# Single-residue edits of a minibinder against recombination endonuclease VII

The target was recombination endonuclease VII.

Target sequence: MTPQFQTCSGCLKNKPTGHFHRNPSKRLGIERQCRDCAADRKLRGRYGINRDRYMQLLDDQGGVCAICETDDAALVVDHQHGGTGQVRGLLCHGCNTGLGLLKDDPATLHRAAEYLESRSQAA

Starting binder sequence: EPARLFRRFAKNLRGFASPDDFYEFGLAQIRRRFGGLSRLSREERDAFERTYREFAEEYRRSQ

Here is the predicted structure of the unmutated complex.
């Protein structure tokens, strides 16, 4: 019987093969890094933070979007555009996209809020 | 409400955390936000365990 365990190349722990994503190009048909290390690499590659930092942000915000406070959406990492690309927090997809469409510009966002307020009174 | 909080965290940790990581995170939240497991009702503790089991099952299916 082929062993059902593999040592993770990332954390060096011996883990059941179910803890590894499938990859037909690998000798054993599974990734060499476990799911935990793969998630950590994905977060670092996509957002520049590790899993522990993501979980800390999630805890800090109580699991809600930092702008609209929705609790029904998975949250994405929001970065300051330009400069160092620092993480600002976690947002739902809608709020994250909305900031980008308004160019991450606070003045434009304030004018948008004024626009909505002034037009809601026209009724 | 604890049950909504557990589901909210599960939704956001899916894909990034193992079942063990989720369970440890949940216990820390229970301690910090609600004063510990002994301060939760039986219904609230059952909700945490149910959310954990669902999280763990989805983790196994995400092959």
């Amino acid at each position: 019987m082929t062993p059902q365990f593999q040592t993770c190349s990332g954390c060096l722990k011996n883990k059941p093969t179910g803890h590894f994503h499938r990859n037909p190009s690998k000798r054993l048909g599974i990734e060499r890094q476990c799911r935990d290390c793969a998630a950590d690499r994905k977060l670092r590659g996509r957002y520049g933070i590790n899993r522990d930092r993501y979980m800390q942000l999630l805890d800090d915000q109580g699991g809600v979007c930092a702008i609209c406070e929705t609790d029904d959406a998975a949250l994405v990492v929001d970065h300051q555009h330009g400069g160092t690309g620092q993480v600002r927090g976690l947002l739902c997809h809608g709020c994250n996209t909305g900031l980008g469409l308004l160019k991450d510009d606070p003045a434009t966002l304030h004018r948008a809020a004024e626009y909505l307020e002034s037009r809601s009174q026209a009724a | 409400e604890p049950a909504r909080l557990f589901r909210r965290f599960a939704k956001n940790l899916r894909g990034f955390a193992s079942p063990d990581d989720f369970y440890e995170f949940g216990l820390a939240q229970i301690r910090r936000r609600f004063g510990g497991l002994s301060r939760l009702s039986r219904e609230e503790r059952d909700a945490f365990e149910r959310t954990y089991r669902e999280f763990a099952e989805e983790y196994r299916r995400s092959q």

All structures and effects on binding were computed, and none was measured.

## Trial 1: Arg32→Ala

Arg32→Ala ranked worse than the starting design, which served as the template. In binder helix 2, Arg32 had formed a salt bridge with target Asp59. Alanine cannot pair with that carboxylate, a plausible cause, although the variant could not be placed reliably on the target.

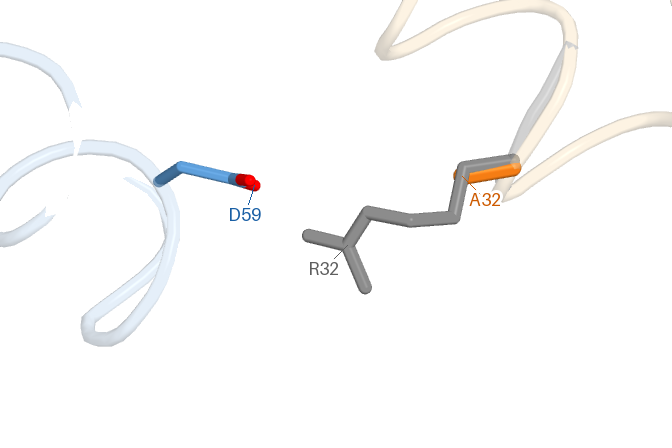
Arg32→Ala overlaid on the template pose near target Asp59, with the old side chain gray, the new one orange and the target blue. Only one of the repeated predictions is pictured each time, with dashes for its possible hydrogen bonds; the text counts only contacts that most of the models share.

## Trial 2: Ser18→Asn

The loop edit Ser18→Asn was computed to be unfavorable. Serine had only grazed target Asp36, and the variant's pose was uncertain, so the contacts did not explain the result.

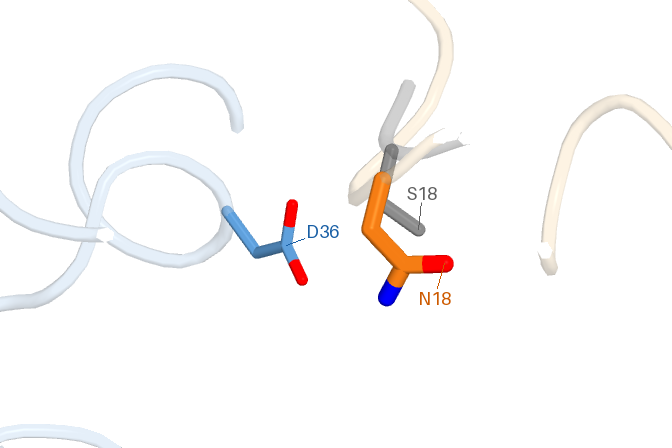
Ser18→Asn overlaid on the template pose near target Asp36.

## Trial 3: Leu5→Glu

With Leu5→Glu in helix 1, the binder ranked worse. Leucine had made marginal contact with target Gly62. No dependable pose emerged, but an added negative charge may have been a poor match for the acidic target loop beyond that glycine.

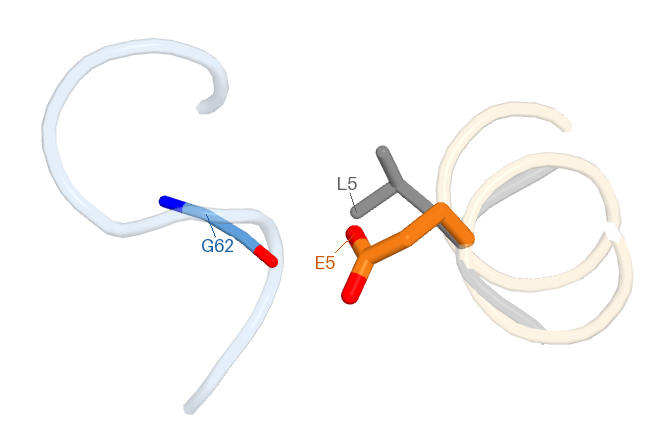
Leu5→Glu overlaid on the template pose near target Gly62.

## Trial 4: Phe25→Val

Phe25→Val ranked worse. From helix 2, the ring had rested against Met55, Leu58 and Asp59 of a target helix. Valine is shorter and less suited to helices, and may have left this patch uncovered, though its contacts remained uncertain.

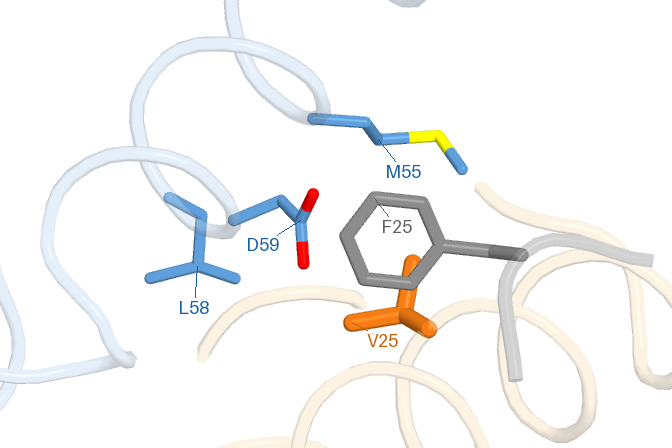
Phe25→Val with target Met55, Leu58 and Asp59.

## Trial 5: Arg8→Met

Arg8→Met, in helix 1, was computed to be unfavorable. Arginine had hydrogen-bonded to the target's Gly62 backbone, lain against Gly63, Val64 and Asp71, and formed a salt bridge with Asp71. Methionine offers a long side chain but neither polar interaction, which may explain why no convincing pose was found.

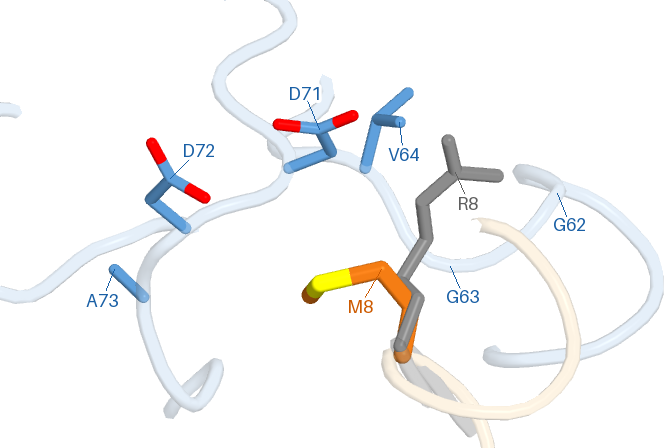
Arg8→Met overlaid on the template pose near target Gly62, Gly63, Val64 and Asp71.

## Trial 6: Leu5→Thr

The Leu5→Thr variant ranked worse and lacked a reliable pose. Leucine's light touch on target Gly62 explained little. Because threonine is neutral, charge alone could not account for both results here, and leucine's hydrophobic bulk may have mattered instead.

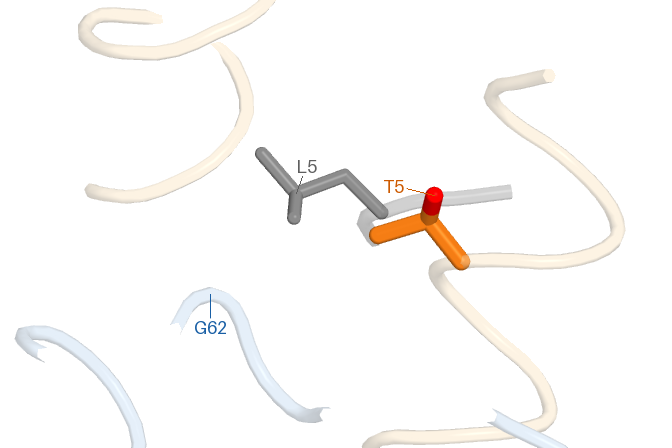
Leu5→Thr with target Gly62.

## Trial 7: Phe25→Trp

Phe25→Trp ranked worse, leaving the starting design as the template. The larger ring could not be positioned with confidence. Together with the valine result, this suggested that the surface of target Met55, Leu58 and Asp59 suited the size and shape of phenylalanine.

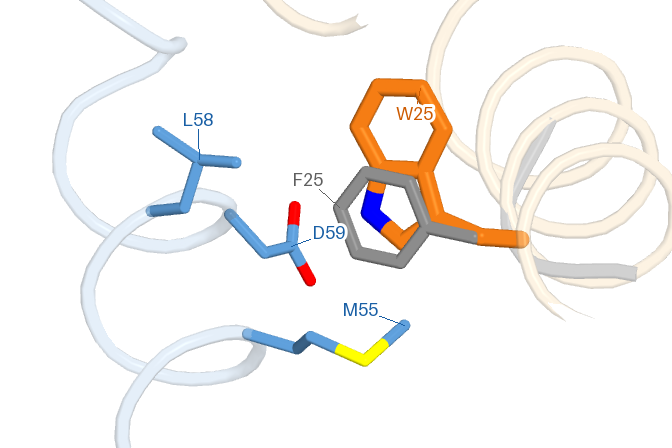
Phe25→Trp overlaid on the template pose near target Met55, Leu58 and Asp59.

## Trial 8: Asp21→Ile

Asp21→Ile ranked far better and became the new template. In helix 2, aspartate had formed a salt bridge with target Arg51 but had also sat near the like charge of target Asp36. Isoleucine instead packed against target Met55. Relief of repulsion and the added hydrophobic contact probably outweighed the lost ion pair.

Elsewhere, target Tyr54 gained contact with binder Leu13 and a hydrogen bond with the binder's Asn12 backbone. Target Arg35 exchanged a bond to the backbone of binder Ser62 for one to that of Tyr59. Binder Phe25 lost contact with target Leu58, and binder Gln63 lost its bond to the target's Gly18 backbone.

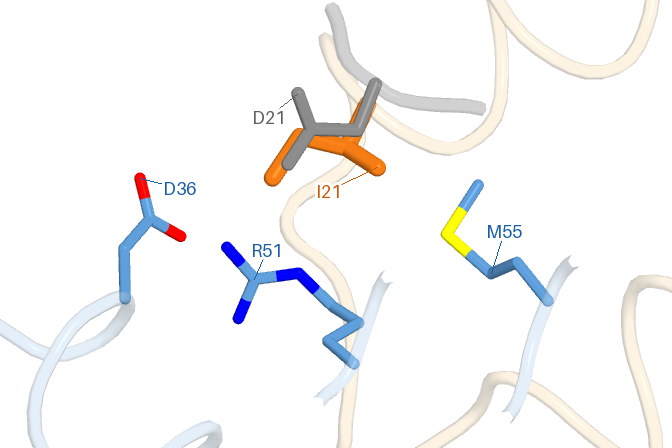
Asp21→Ile with target Asp36, Arg51 and Met55.

## Trial 9: Phe9→Ile

Phe9→Ile was computed to be strongly unfavorable. In helix 1, phenylalanine had covered target Leu58 and Gly63. Glycine leaves backbone exposed for a flat ring to lie on, a fit that branched isoleucine probably could not reproduce. The variant had no trustworthy pose.

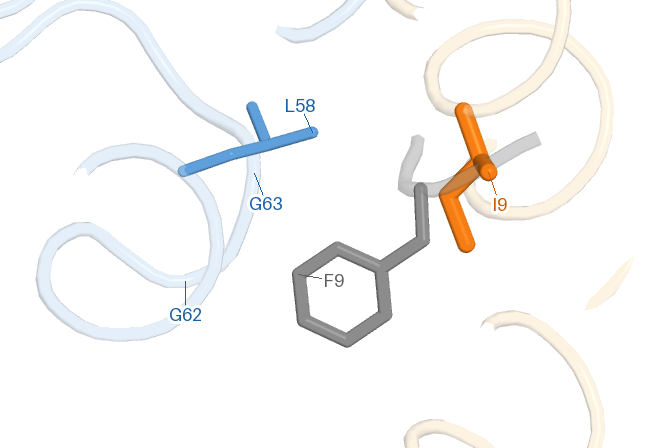
Phe9→Ile with target Leu58, Gly62 and Gly63.

## Trial 10: Lys11→Arg

Lys11→Arg ranked better and joined Ile21 in the template. From helix 1, lysine had hydrogen-bonded to the backbones of target Asp71 and Asp72 and contacted Ala73 and Ala74. Arginine kept the Asp71 bond and lay along target Asp72, Ala73 and Ala74. Its broad guanidinium group may have fitted this acidic loop more closely while preserving the positive charge.

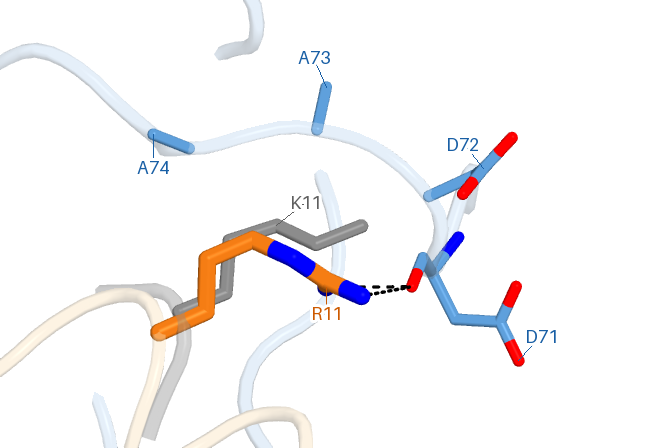
Lys11→Arg with target Asp71, Asp72, Ala73 and Ala74.

## Trial 11: Phe9→Leu

With Phe9→Leu, the design ranked far worse. The ring had spanned target Leu58, Gly62 and Gly63, whereas the variant's placement was unresolved. Leucine is hydrophobic and sits well in helices, so the missing feature was probably the aromatic face.

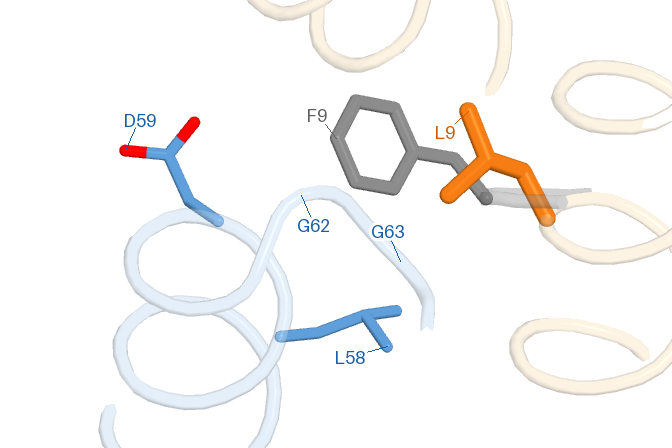
Phe9→Leu with target Leu58, Asp59, Gly62 and Gly63.

## Trial 12: Ala17→Lys

Ala17→Lys was computed to be highly unfavorable. This loop alanine had brushed target Asp36 and Arg51, but lysine found no consistent partner. Binder Phe16 traded its backbone hydrogen bond to target Arg51 for a packing contact. Binder Leu13 lost target Tyr54, and the binder's Tyr59 backbone lost its bond to target Arg35. A long, positive side chain near target Arg51 may have displaced the loop.

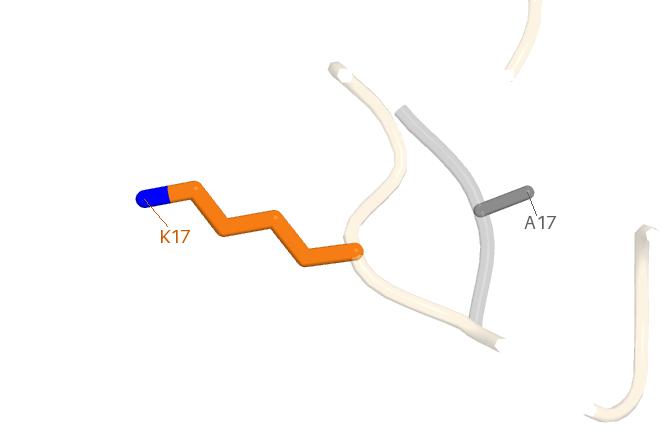
Ala17→Lys with the template binder overlaid on the new pose and no target residue near enough to draw.

## Trial 13: Asn12→Tyr

Asn12→Tyr, in helix 1, ranked far worse. Asparagine had nestled against target Leu58 and Leu75, hydrogen-bonding to the Leu75 backbone and, through its own backbone, to target Tyr54. Tyrosine kept the leucine contacts, reached target Gly63 and bonded to the Ala73 backbone, but lost both original bonds. Binder Arg11 also stopped packing along target Asp72, Ala73 and Ala74, suggesting that the ring crowded this site.

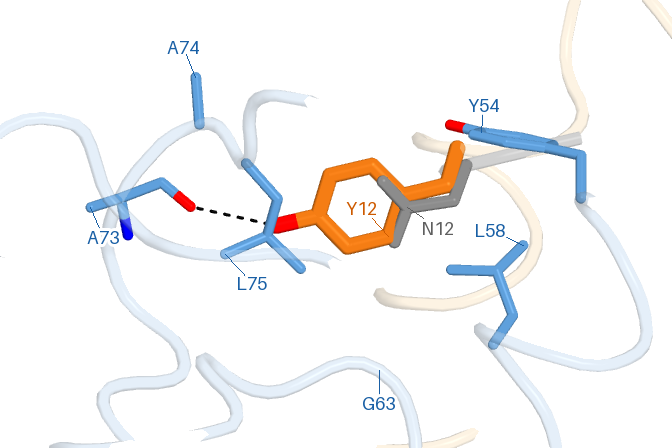
Asn12→Tyr with target Tyr54, Leu58, Gly63, Ala73 and Leu75.

## Trial 14: Asn12→Phe

The Asn12→Phe edit was computed to be strongly unfavorable and gave no reliable pose. Phenylalanine cannot replace the amide's hydrogen bond to the backbone of target Leu75. Both aromatic variants thus pointed to a preference for a compact polar residue.

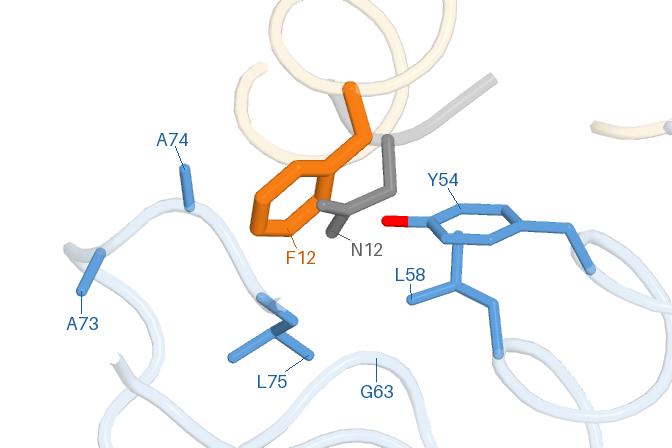
Asn12→Phe with target Tyr54, Leu58, Gly63, Ala73 and Leu75.

## Trial 15: Phe9→Ile

Phe9→Ile, repeated on the template carrying Arg11, again ranked far worse, with an uncertain pose. Arg11 apparently did not compensate for removing the ring from target Leu58, Gly62 and Gly63.

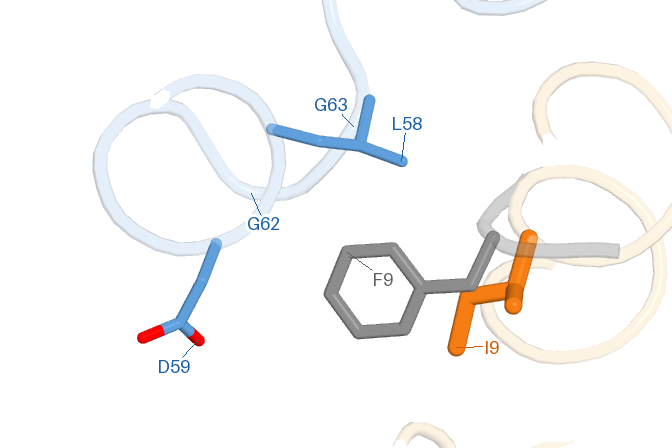
Phe9→Ile with target Leu58, Asp59, Gly62 and Gly63.

## Trial 16: Phe16→Leu

Phe16→Leu was computed to be favorable and was retained. Like phenylalanine, leucine at this loop position contacted target Leu43 and Tyr54 and hydrogen-bonded through its backbone to target Arg51. The binder's Asn12 backbone lost its bond to target Tyr54. The smaller side chain may have fitted more easily, but the contacts did not account for the gain.

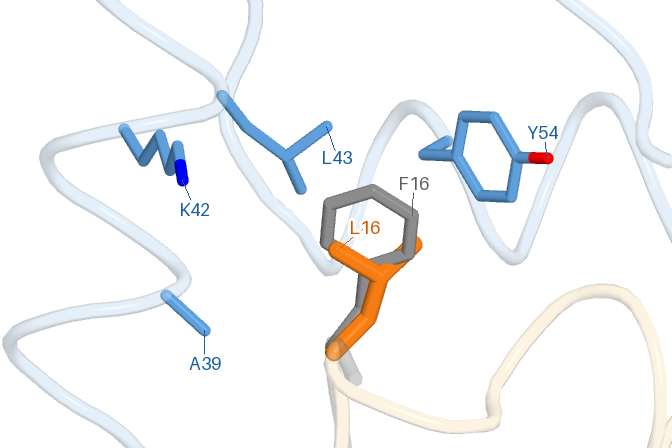
Phe16→Leu with target Ala39, Lys42, Leu43 and Tyr54.

## Phe16→Leu + Lys11→Arg + Asp21→Ile

The best design combined these three edits. It ranked far better than the starting design, and its interface was predicted with confidence.

Final binder sequence: EPARLFRRFARNLRGLASPDIFYEFGLAQIRRRFGGLSRLSREERDAFERTYREFAEEYRRSQ

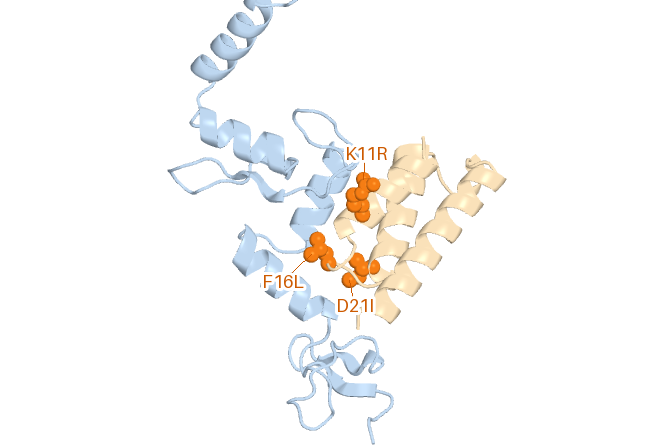
The final complex, with the target pale blue, the binder pale orange and the edited side chains as orange spheres.

In binder helix 1, the predictions favored an aromatic Phe9 over target Leu58, Gly62 and Gly63, and a compact Asn12 bonded to the target's Leu75 backbone. Binder Arg8 and Arg11 suited the loop around target Asp71. Further along the binder, the preferred hydrophobic residues were Leu16 against target Leu43 and Tyr54, and Ile21 and Phe25 against target Met55, while Arg32 supplied a positive partner for target Asp59.

Other modelled contacts were not tested by edits. Binder Arg4 paired with target Asp71, Leu13 met the target's hydrophobic patch, Gln29 and Arg33 bonded to target Asp59, and the C-terminal residues engaged target Arg35 and the loop from Thr17 to Arg22.

The predictions disfavored aliphatic replacements at binder position 9, aromatic rings at 12, lysine at 17 and an acid at 21, near target Asp36. They also argued against removing the charge of Arg8 or Arg32 or resizing Phe25, and favored keeping Leu5 and Ser18 despite their sparse initial contacts.